# Nanobody swaps against a Parcubacteria ATP synthase subunit

The target was the ATP synthase F1 complex delta/epsilon subunit N-terminal domain-containing protein from the Parcubacteria group.

Target sequence: MVFETPPKIEEKLAVVIRDRGGVLYEGKVDSLSSYNDQGPFDVLALHANFISIIKKSVSLRLRGKVVEDLPVETGVMAVKANNVEVYLGILH

Starting nanobody, numbered sequentially along the chain: QVQLVESGGGSVQAGGSLRLSCAASGYGFSIYAMAWFRQAPGKGDERVAVIDLRGGNTNYADSVKGRFTISQDNAKNTVYLQMNSLKPEDTALYYCASASLDGNLLSYKNWGQGTQVTVSS

The predicted pose of the binder on its target:
């Protein structure tokens, strides 16, 4: 097969999503999907380290199901290892 | 490197159906997901469907949920988008993308050229 099934990732992301009113989501998930100036991307539990301005939406998936899906006009995402902090509406 | 080729676009009356195909070729890579995006005039790109190649899990934009179905044929290295109950607002250039790791971030780096879908009233 030209496409190989990628290895399974057993760890979870610890995600907190905030806006000016407080915490919108806190939990452990398999992945986070969003958009930045380079296009769509997904964060997996692979110990990434970066900060990005995000837009359009943030979607969280756990065991193949979307458990949270929030619209994003402008936000900031900070990823340290498997910990993700999202700050929405920071430019209002 | 991965090459993605879409087919199956065309013109259809509202309420009709089309099936898009995205055939992939290439060697020596792991692809975590395949997705269909669409671009309508004057709008930004919309990710309409995703299939997770690790477990076959699917996800859809709310605008197409219940009408569109993404699937994979492992033997043909092909991903399909079955589009039913088509509406004029589904008119767009539809293109597929594959997601692979770039560093420790999953990015959609490989894109097809697109296939036009036009839905008339």
């Amino acid at each position: 097969m030209v496409f190989e099934t990628p290895p399974k990732i057993e760890e979870k992301l610890a995600v907190v999503i905030r806006d000016r009113g407080g915490v919108l989501y806190e939990g452990k998930v398999d992945s986070l999907s969003s958009y930045n100036d380079q296009g769509p991307f997904d964060v997996l539990a692979l110990h990434a380290n970066f900060i990005s301005i995000i837009k359009k939406s943030v979607s969280l998936r756990l065991r193949g199901k979307v458990v949270e899906d929030l619209p994003v006009e402008t936000g900031v995402m900070a990823v340290k290892a498997n910990n993700v902090e999202v700050y929405l509406g920071i430019l209002h | 490197q991965v090459q993605l080729v879409e087919s199956g676009g065309g013109s259809v009356q509202a309420g009709g159906s089309l099936r898009l195909s995205c055939a992939a070729s290439g060697y020596g890579f792991s692809i975590y997901a395949m997705a269909w995006f669409r671009q309508a005039p004057g709008k930004g790109d919309e990710r309409v469907a995703v299939i997770d190649l690790r477990g076959g899990n699917t996800n859809y934009a709310d605008s197409v949920k219940g009408r569109f179905t993404i699937s994979q044929d492992n033997a043909k290295n092909t991903v399909y988008l079955q589009m039913n109950s088509l509406k004029p607002e589904d008119t767009a250039l539809y293109y597929c993308a594959s997601a692979s790791l770039d560093g420790n971030l999953l990015s959609y780096k490989n894109w097809g050229q697109g296939t036009q879908v036009t839905v008339s009233s």

All structures and binding outcomes were predictions based on a modeled interface, not measurements.

## The binder's CDR loops

The first mutant combined G26A in CDR1 with L106I in CDR3 and scored below the starting sequence. Neither design could be placed reliably on the target, so no contact accounted for the difference.

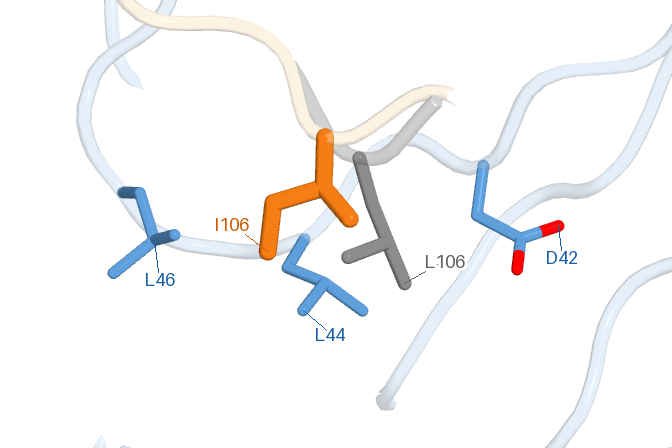
L106I near target D42, L44 and L46, with the old side chain gray, the new one orange and target residues blue. Only one of the repeated predictions is pictured each time, with dashes for its possible hydrogen bonds; the text goes by what most predictions agree on, which may be fewer bonds.

Y108L, in CDR3 of the starting sequence, was predicted to be deleterious. It removed an aromatic ring and a hydroxyl, but with the binding mode unresolved, their role was unknown.

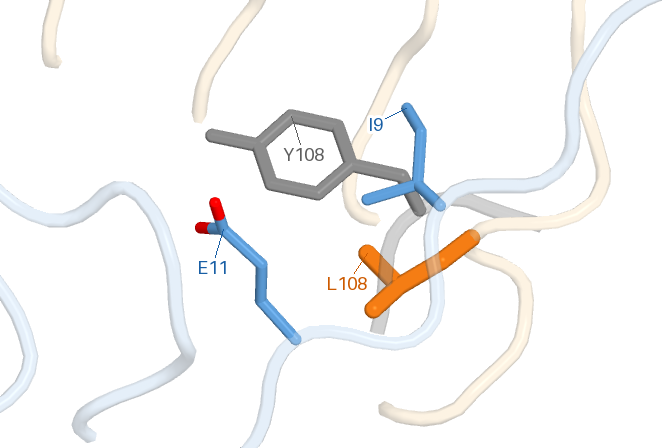
Y108L near target I9 and E11, with the old binder superposed on the new pose.

A mutant carrying F29Y and Y32Q in CDR1 and S107G in CDR3 came out behind in the prediction. Its placement was also uncertain, and the effects of the swaps could not be separated.

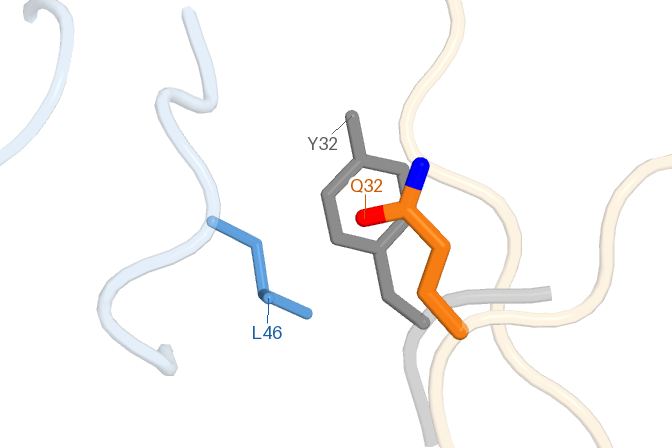
Y32Q near target L46, with the old binder superposed on the new pose.

L106I alone was inferior by the score. Moving the side-chain branch closer to the backbone was thus unfavorable even without G26A, although no dependable structure showed why.

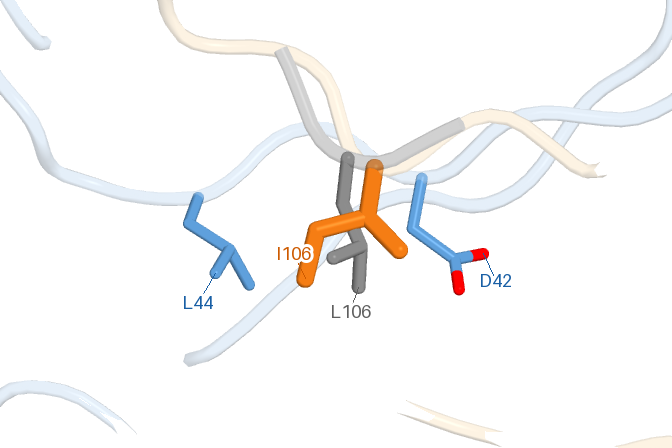
L106I with target D42 and L44.

The CDR2 swap N59V was expected to give a weaker binder. Exchanging an amide for a small hydrophobic group left the complex unresolved, and the starting design remained the parent sequence.

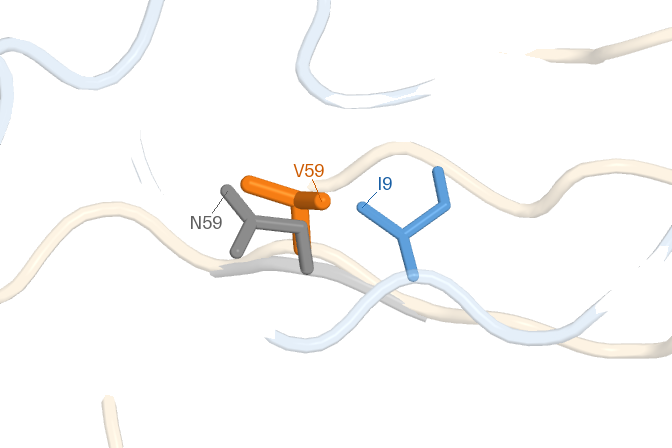
N59V near target I9, with the old binder superposed on the new pose.

N59P, together with L105I and S107L in CDR3, scored above the start and became the parent sequence. The model now gave a credible complex. Binder P59 rested against target R61, binder I105 nestled among target F41, V43 and F50, and binder L107 grazed target P40 and F41. Isoleucine plausibly suited that hydrophobic patch, and proline may have stiffened the end of CDR2, but no single swap could be credited.

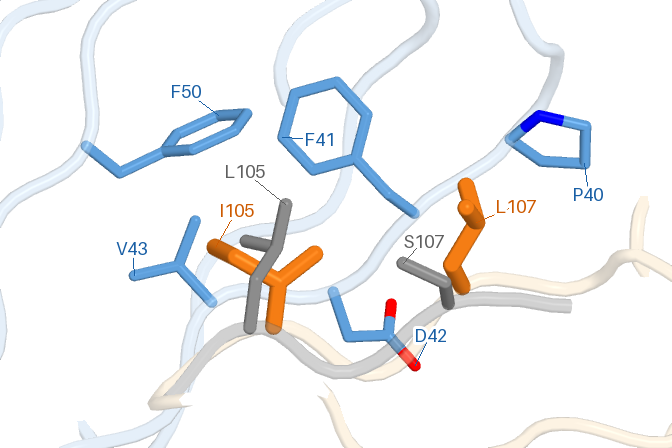
L105I and S107L with target P40, F41, D42, V43 and F50.

## Target L46 and the N-terminal segment

Y32D in CDR1 with L101K in CDR3 was predicted to be strongly deleterious. In the parent sequence, binder Y32 lay against target P6 and binder L101 against target L46, whereas the mutant had no reliable placement. Charged groups were probably poor replacements at these nonpolar contacts, though either swap could have been responsible.

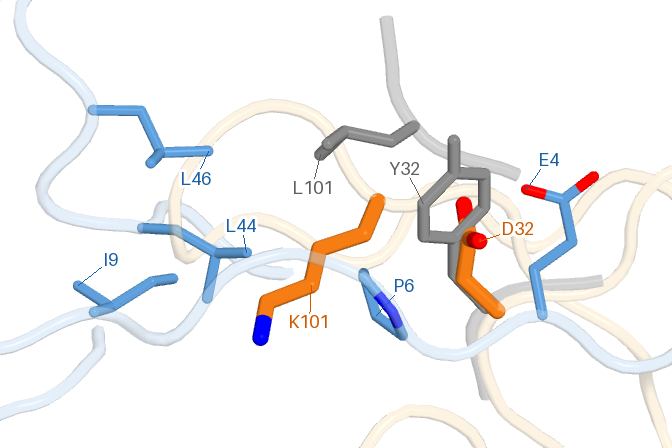
Y32D and L101K superposed on the earlier pose, near target E4, P6, I9, L44 and L46.

The single mutant L101Y scored far below the parent sequence. Replacing the leucine that met target L46 was enough to leave the binding mode undefined, perhaps because the larger ring did not fit this arrangement of CDR3.

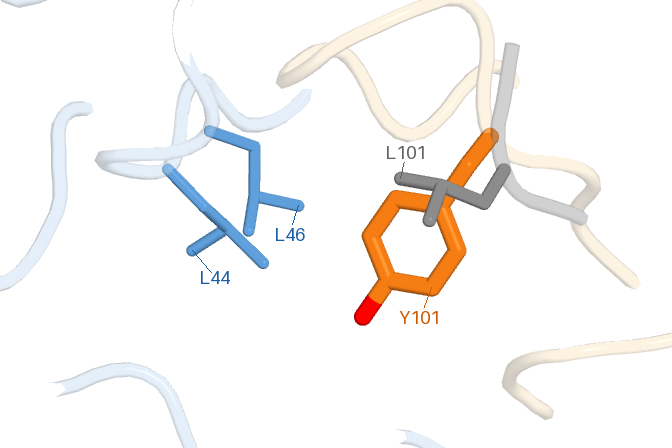
L101Y with target L44 and L46.

Pairing S30R in CDR1 with L101I put the mutant far behind in the prediction. Binder S30 had hydrogen-bonded to target E4. Arginine might have paired with that acid, but no trustworthy complex emerged. Position 101 may have been sensitive to shape as well as hydrophobicity, although S30R confounded that reading.

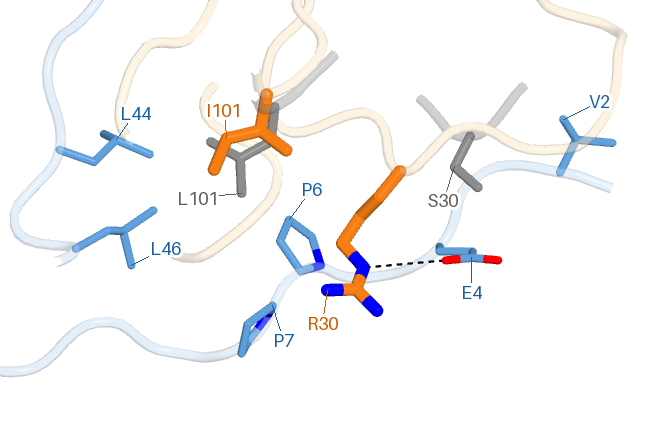
S30R and L101I with target V2, E4, P6, P7, L44 and L46.

L101Y with I105D was markedly inferior by the score, and the complex was again unresolved. Aspartate would be expected to pay a desolvation cost among target F41, V43 and F50. However, L101Y had caused a large loss alone, so the contribution of I105D was unknown.

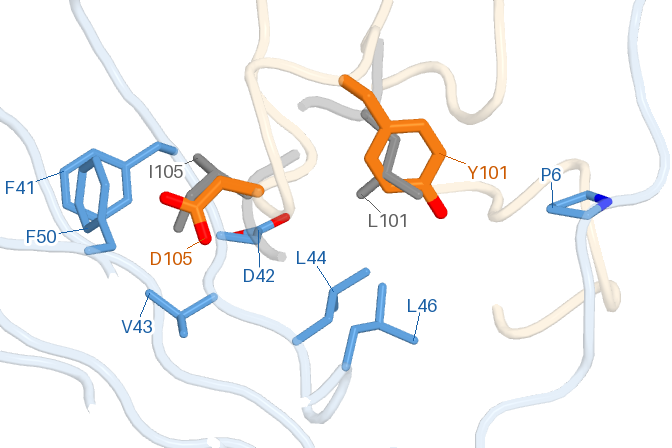
L101Y and I105D superposed on the earlier pose, near target F41, V43, L44, L46 and F50.

The CDR3 swaps G103L and L106Y were predicted to be beneficial together and were carried forward. Binder Y106 kept the leucine's backbone hydrogen bond to target D42 and its packing against target D42 and L44. Binder L103 only brushed target A48, where glycine had brushed both L46 and A48.

Other contacts shifted. Binder I31 gained packing and a backbone hydrogen bond with target V2, and binder N104 traded its backbone bond with target L44 for a bond to the backbone of target L46. Binder N77 left target M1, and binder L101 left target L46, so that contact was dispensable in this background. The benefit may have come from this wider resettling.

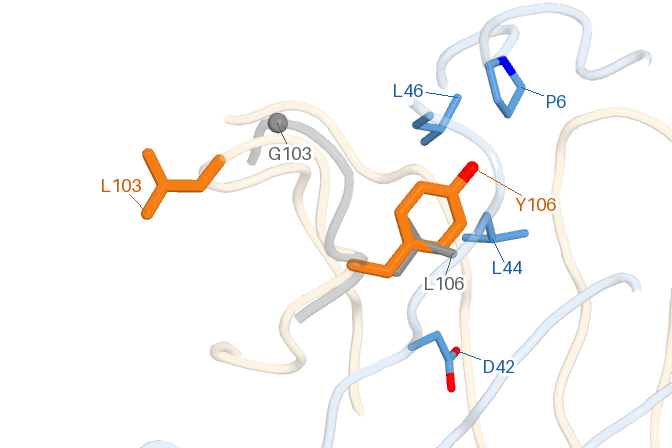
G103L and L106Y with target P6, D42, L44 and L46.

I31W in CDR1 scored below the new parent sequence. The isoleucine had packed against target V2 and F3 while its backbone bonded to those of target V2 and E4. Tryptophan held no persistent contact, and binder V79 also lost target F3. The bulky indole probably disturbed the pairing with the target's N-terminal segment.

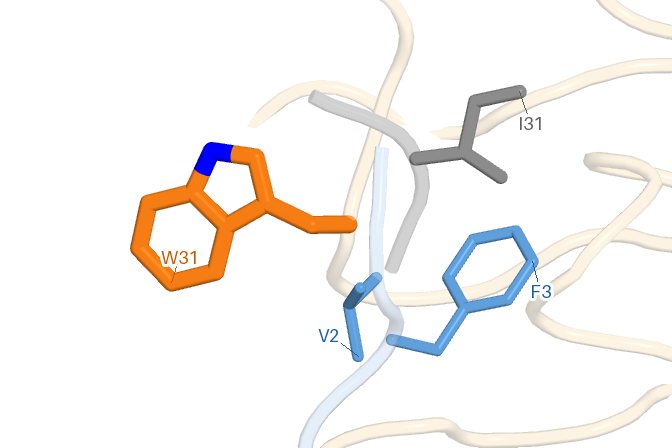
I31W with target V2 and F3.

## The CDR2 side of the interface

R54G in CDR2 came out ahead in the prediction and was retained. Arginine had lain against target P6 and I9, whereas glycine only skimmed target E4 and P6. The contacts did not explain the gain, though added backbone freedom was one possibility.

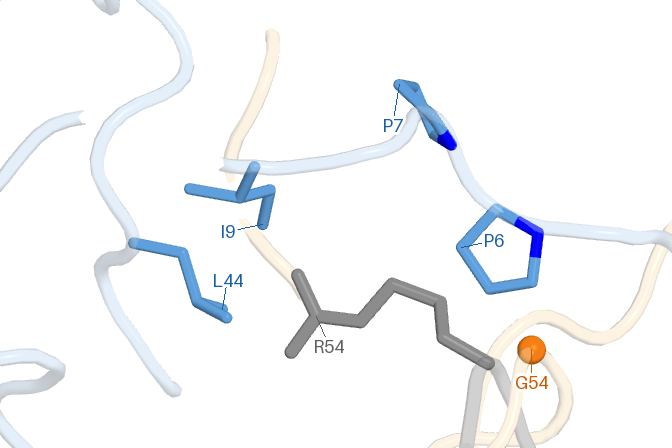
R54G with target P6, P7, I9 and L44.

With N57Y in CDR2 and A99S in CDR3, the next mutant was expected to be a stronger binder, and it became the parent sequence. Binder N57 had made no lasting contact, but Y57 packed against target S31, D42 and L44 and hydrogen-bonded to D42. Binder K65 also gained a bond to the backbone of target G64, and binder L107 settled against target F41. Position 99 had no stable target contact before or after, so the tyrosine's longer reach was the likelier explanation, though it was not tested alone.

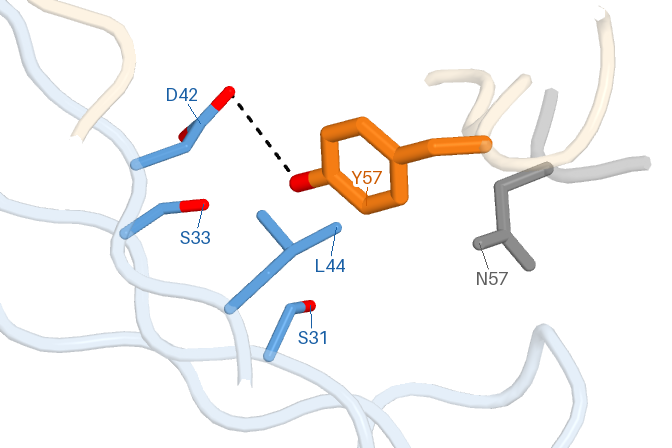
N57Y with target S31, S33, D42 and L44.

## Target D42 and the periphery of the site

G26N in CDR1 with Y108R in CDR3 scored far below the parent sequence. Binder G26 had formed a backbone hydrogen bond with target M1. Binder Y108 had covered target P40, F41 and D42, sharing a backbone bond with P40 and hydrogen-bonding to D42. The mutant could not be positioned with confidence, and either swap might have disrupted the fit.

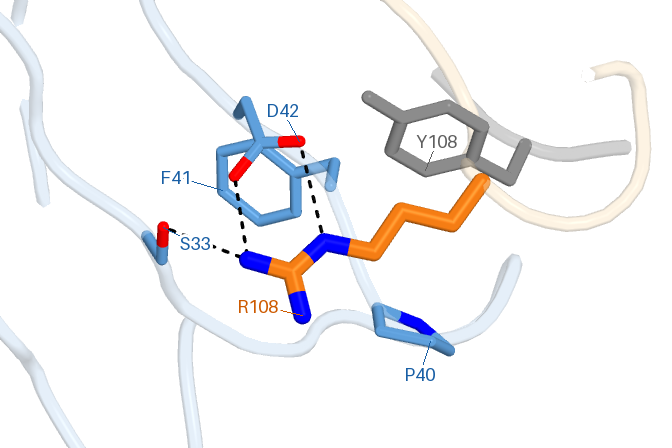
Y108R with target S33, P40, F41 and D42.

F29Y with Y57V was predicted to be highly deleterious. Binder V57 lost the tyrosine's packing and its bond to target D42, only grazing target G64. Binder Y29 lost the phenylalanine's faint contact with target M1 and V2. New packing of binder A24, Y32 and I105 against target F3, P7 and A48, respectively, did not compensate. Valine was probably too short to substitute for the ring, although F29Y may have contributed.

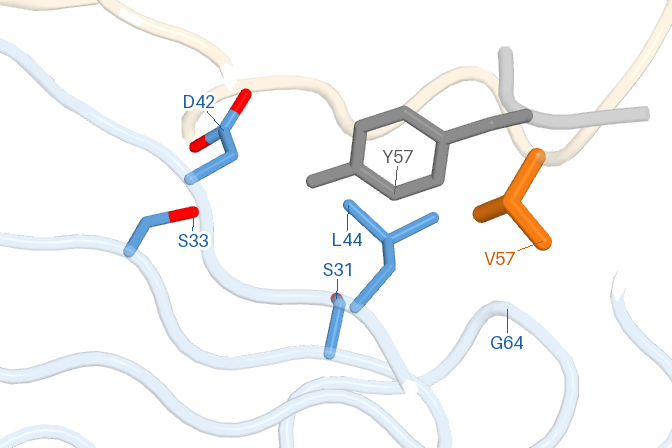
Y57V with target S31, S33, D42, L44 and G64.

The mutant combining G28F in CDR1 with Y57F and I105T came out far behind in the prediction. Binder F57 kept the ring packing but lacked the hydroxyl to bond with target D42. Binder T105 retained target F50 but lost F41, while position 28 made no sustained contact in either design. The missing hydrogen bond and the reduced hydrophobic cover were both plausible causes.

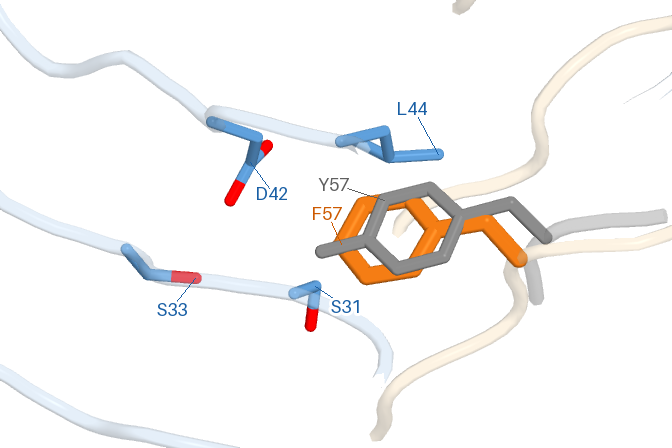
Y57F with target S31, S33, D42 and L44.

G28N with the CDR2 swaps L53N and G54Y was inferior by the score, despite added contacts. Binder N53 kept the leucine's contact with target F3, and also met target E4 and bonded to its backbone. Binder Y54 lay along target T5 through K8 and bonded to the backbone of target P7, while binder N28 stayed unengaged. These contacts did not explain the loss, which might have reflected burial of a polar group or strain in the loop.

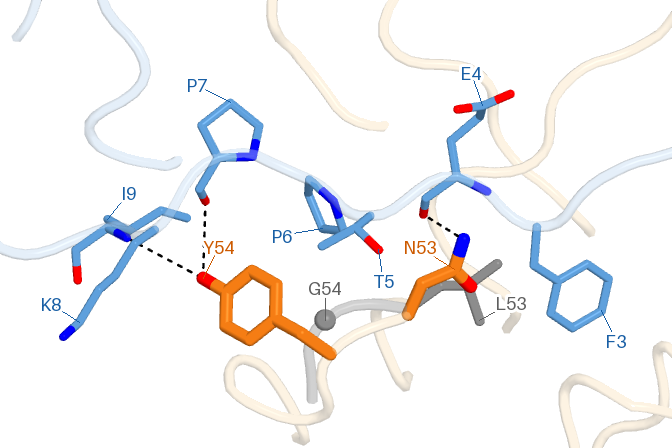
L53N and G54Y with target F3 through I9.

Y108R alone was expected to give a much weaker binder. Without the tyrosine over target P40, F41 and D42, the model found no dependable complex, so this swap was sufficient for a large loss without G26N. A charge complementary to target D42 apparently could not replace the ring and its hydroxyl.

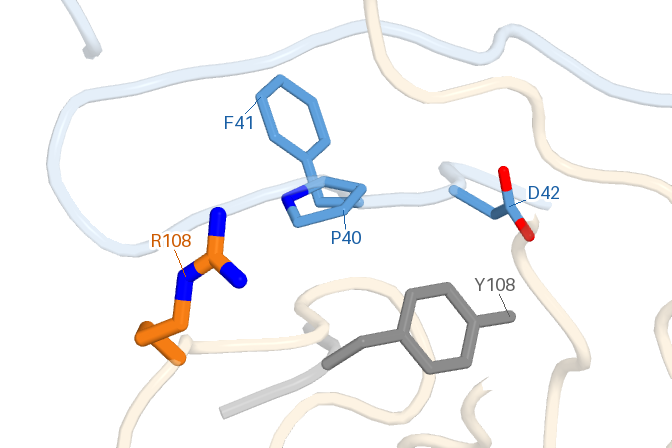
Y108R superposed on the earlier pose, near target P40, F41 and D42.

## The whole interface

The best design carried R54G, N57Y, N59P, A99S, G103L, L105I, L106Y and S107L. It scored far above the start, and its interface was modeled with confidence.

Final sequence: QVQLVESGGGSVQAGGSLRLSCAASGYGFSIYAMAWFRQAPGKGDERVAVIDLGGGYTPYADSVKGRFTISQDNAKNTVYLQMNSLKPEDTALYYCASSSLDLNIYLYKNWGQGTQVTVSS

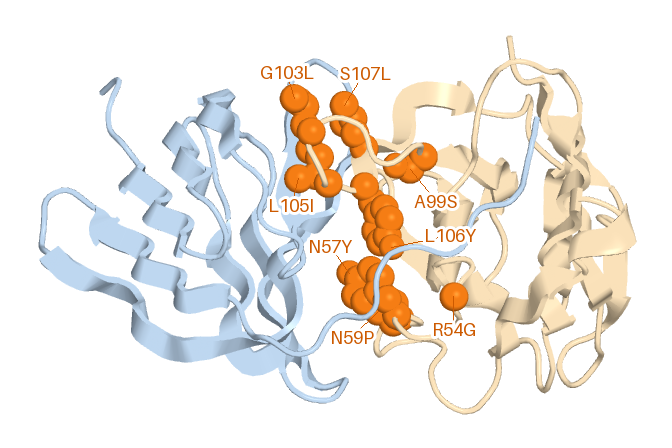
The final complex, with the target pale blue, the binder pale orange and side chains that differ from the start as orange spheres.

The predictions favored a CDR3 running along target residues 40 to 44, held by backbone hydrogen bonds from binder Y106 and Y108. Hydrophobic side chains accompanied this pairing, with binder I105 against target F41 and F50 and binder L107 against target Q38 and F41. Tyrosines at binder positions 57 and 108 supplied both ring packing and hydrogen bonds to target D42, which also formed a salt bridge with the binder's framework R47. Binder P59 met target R61.

Along the target's N-terminal segment, the predictions favored isoleucine over tryptophan at binder position 31, preserving backbone pairing with target V2 and E4, and glycine over arginine at binder position 54.

The swaps most clearly disfavored on their own were Y108R and L101Y, followed by I31W. Mutants with a polar residue at binder position 105, or with Y57 replaced by valine or phenylalanine, also fared poorly, though always alongside other swaps. Overall, the predictions favored intact backbone pairing and well-fitted hydrophobic and tyrosine side chains, and extra contacts alone did not ensure a better design.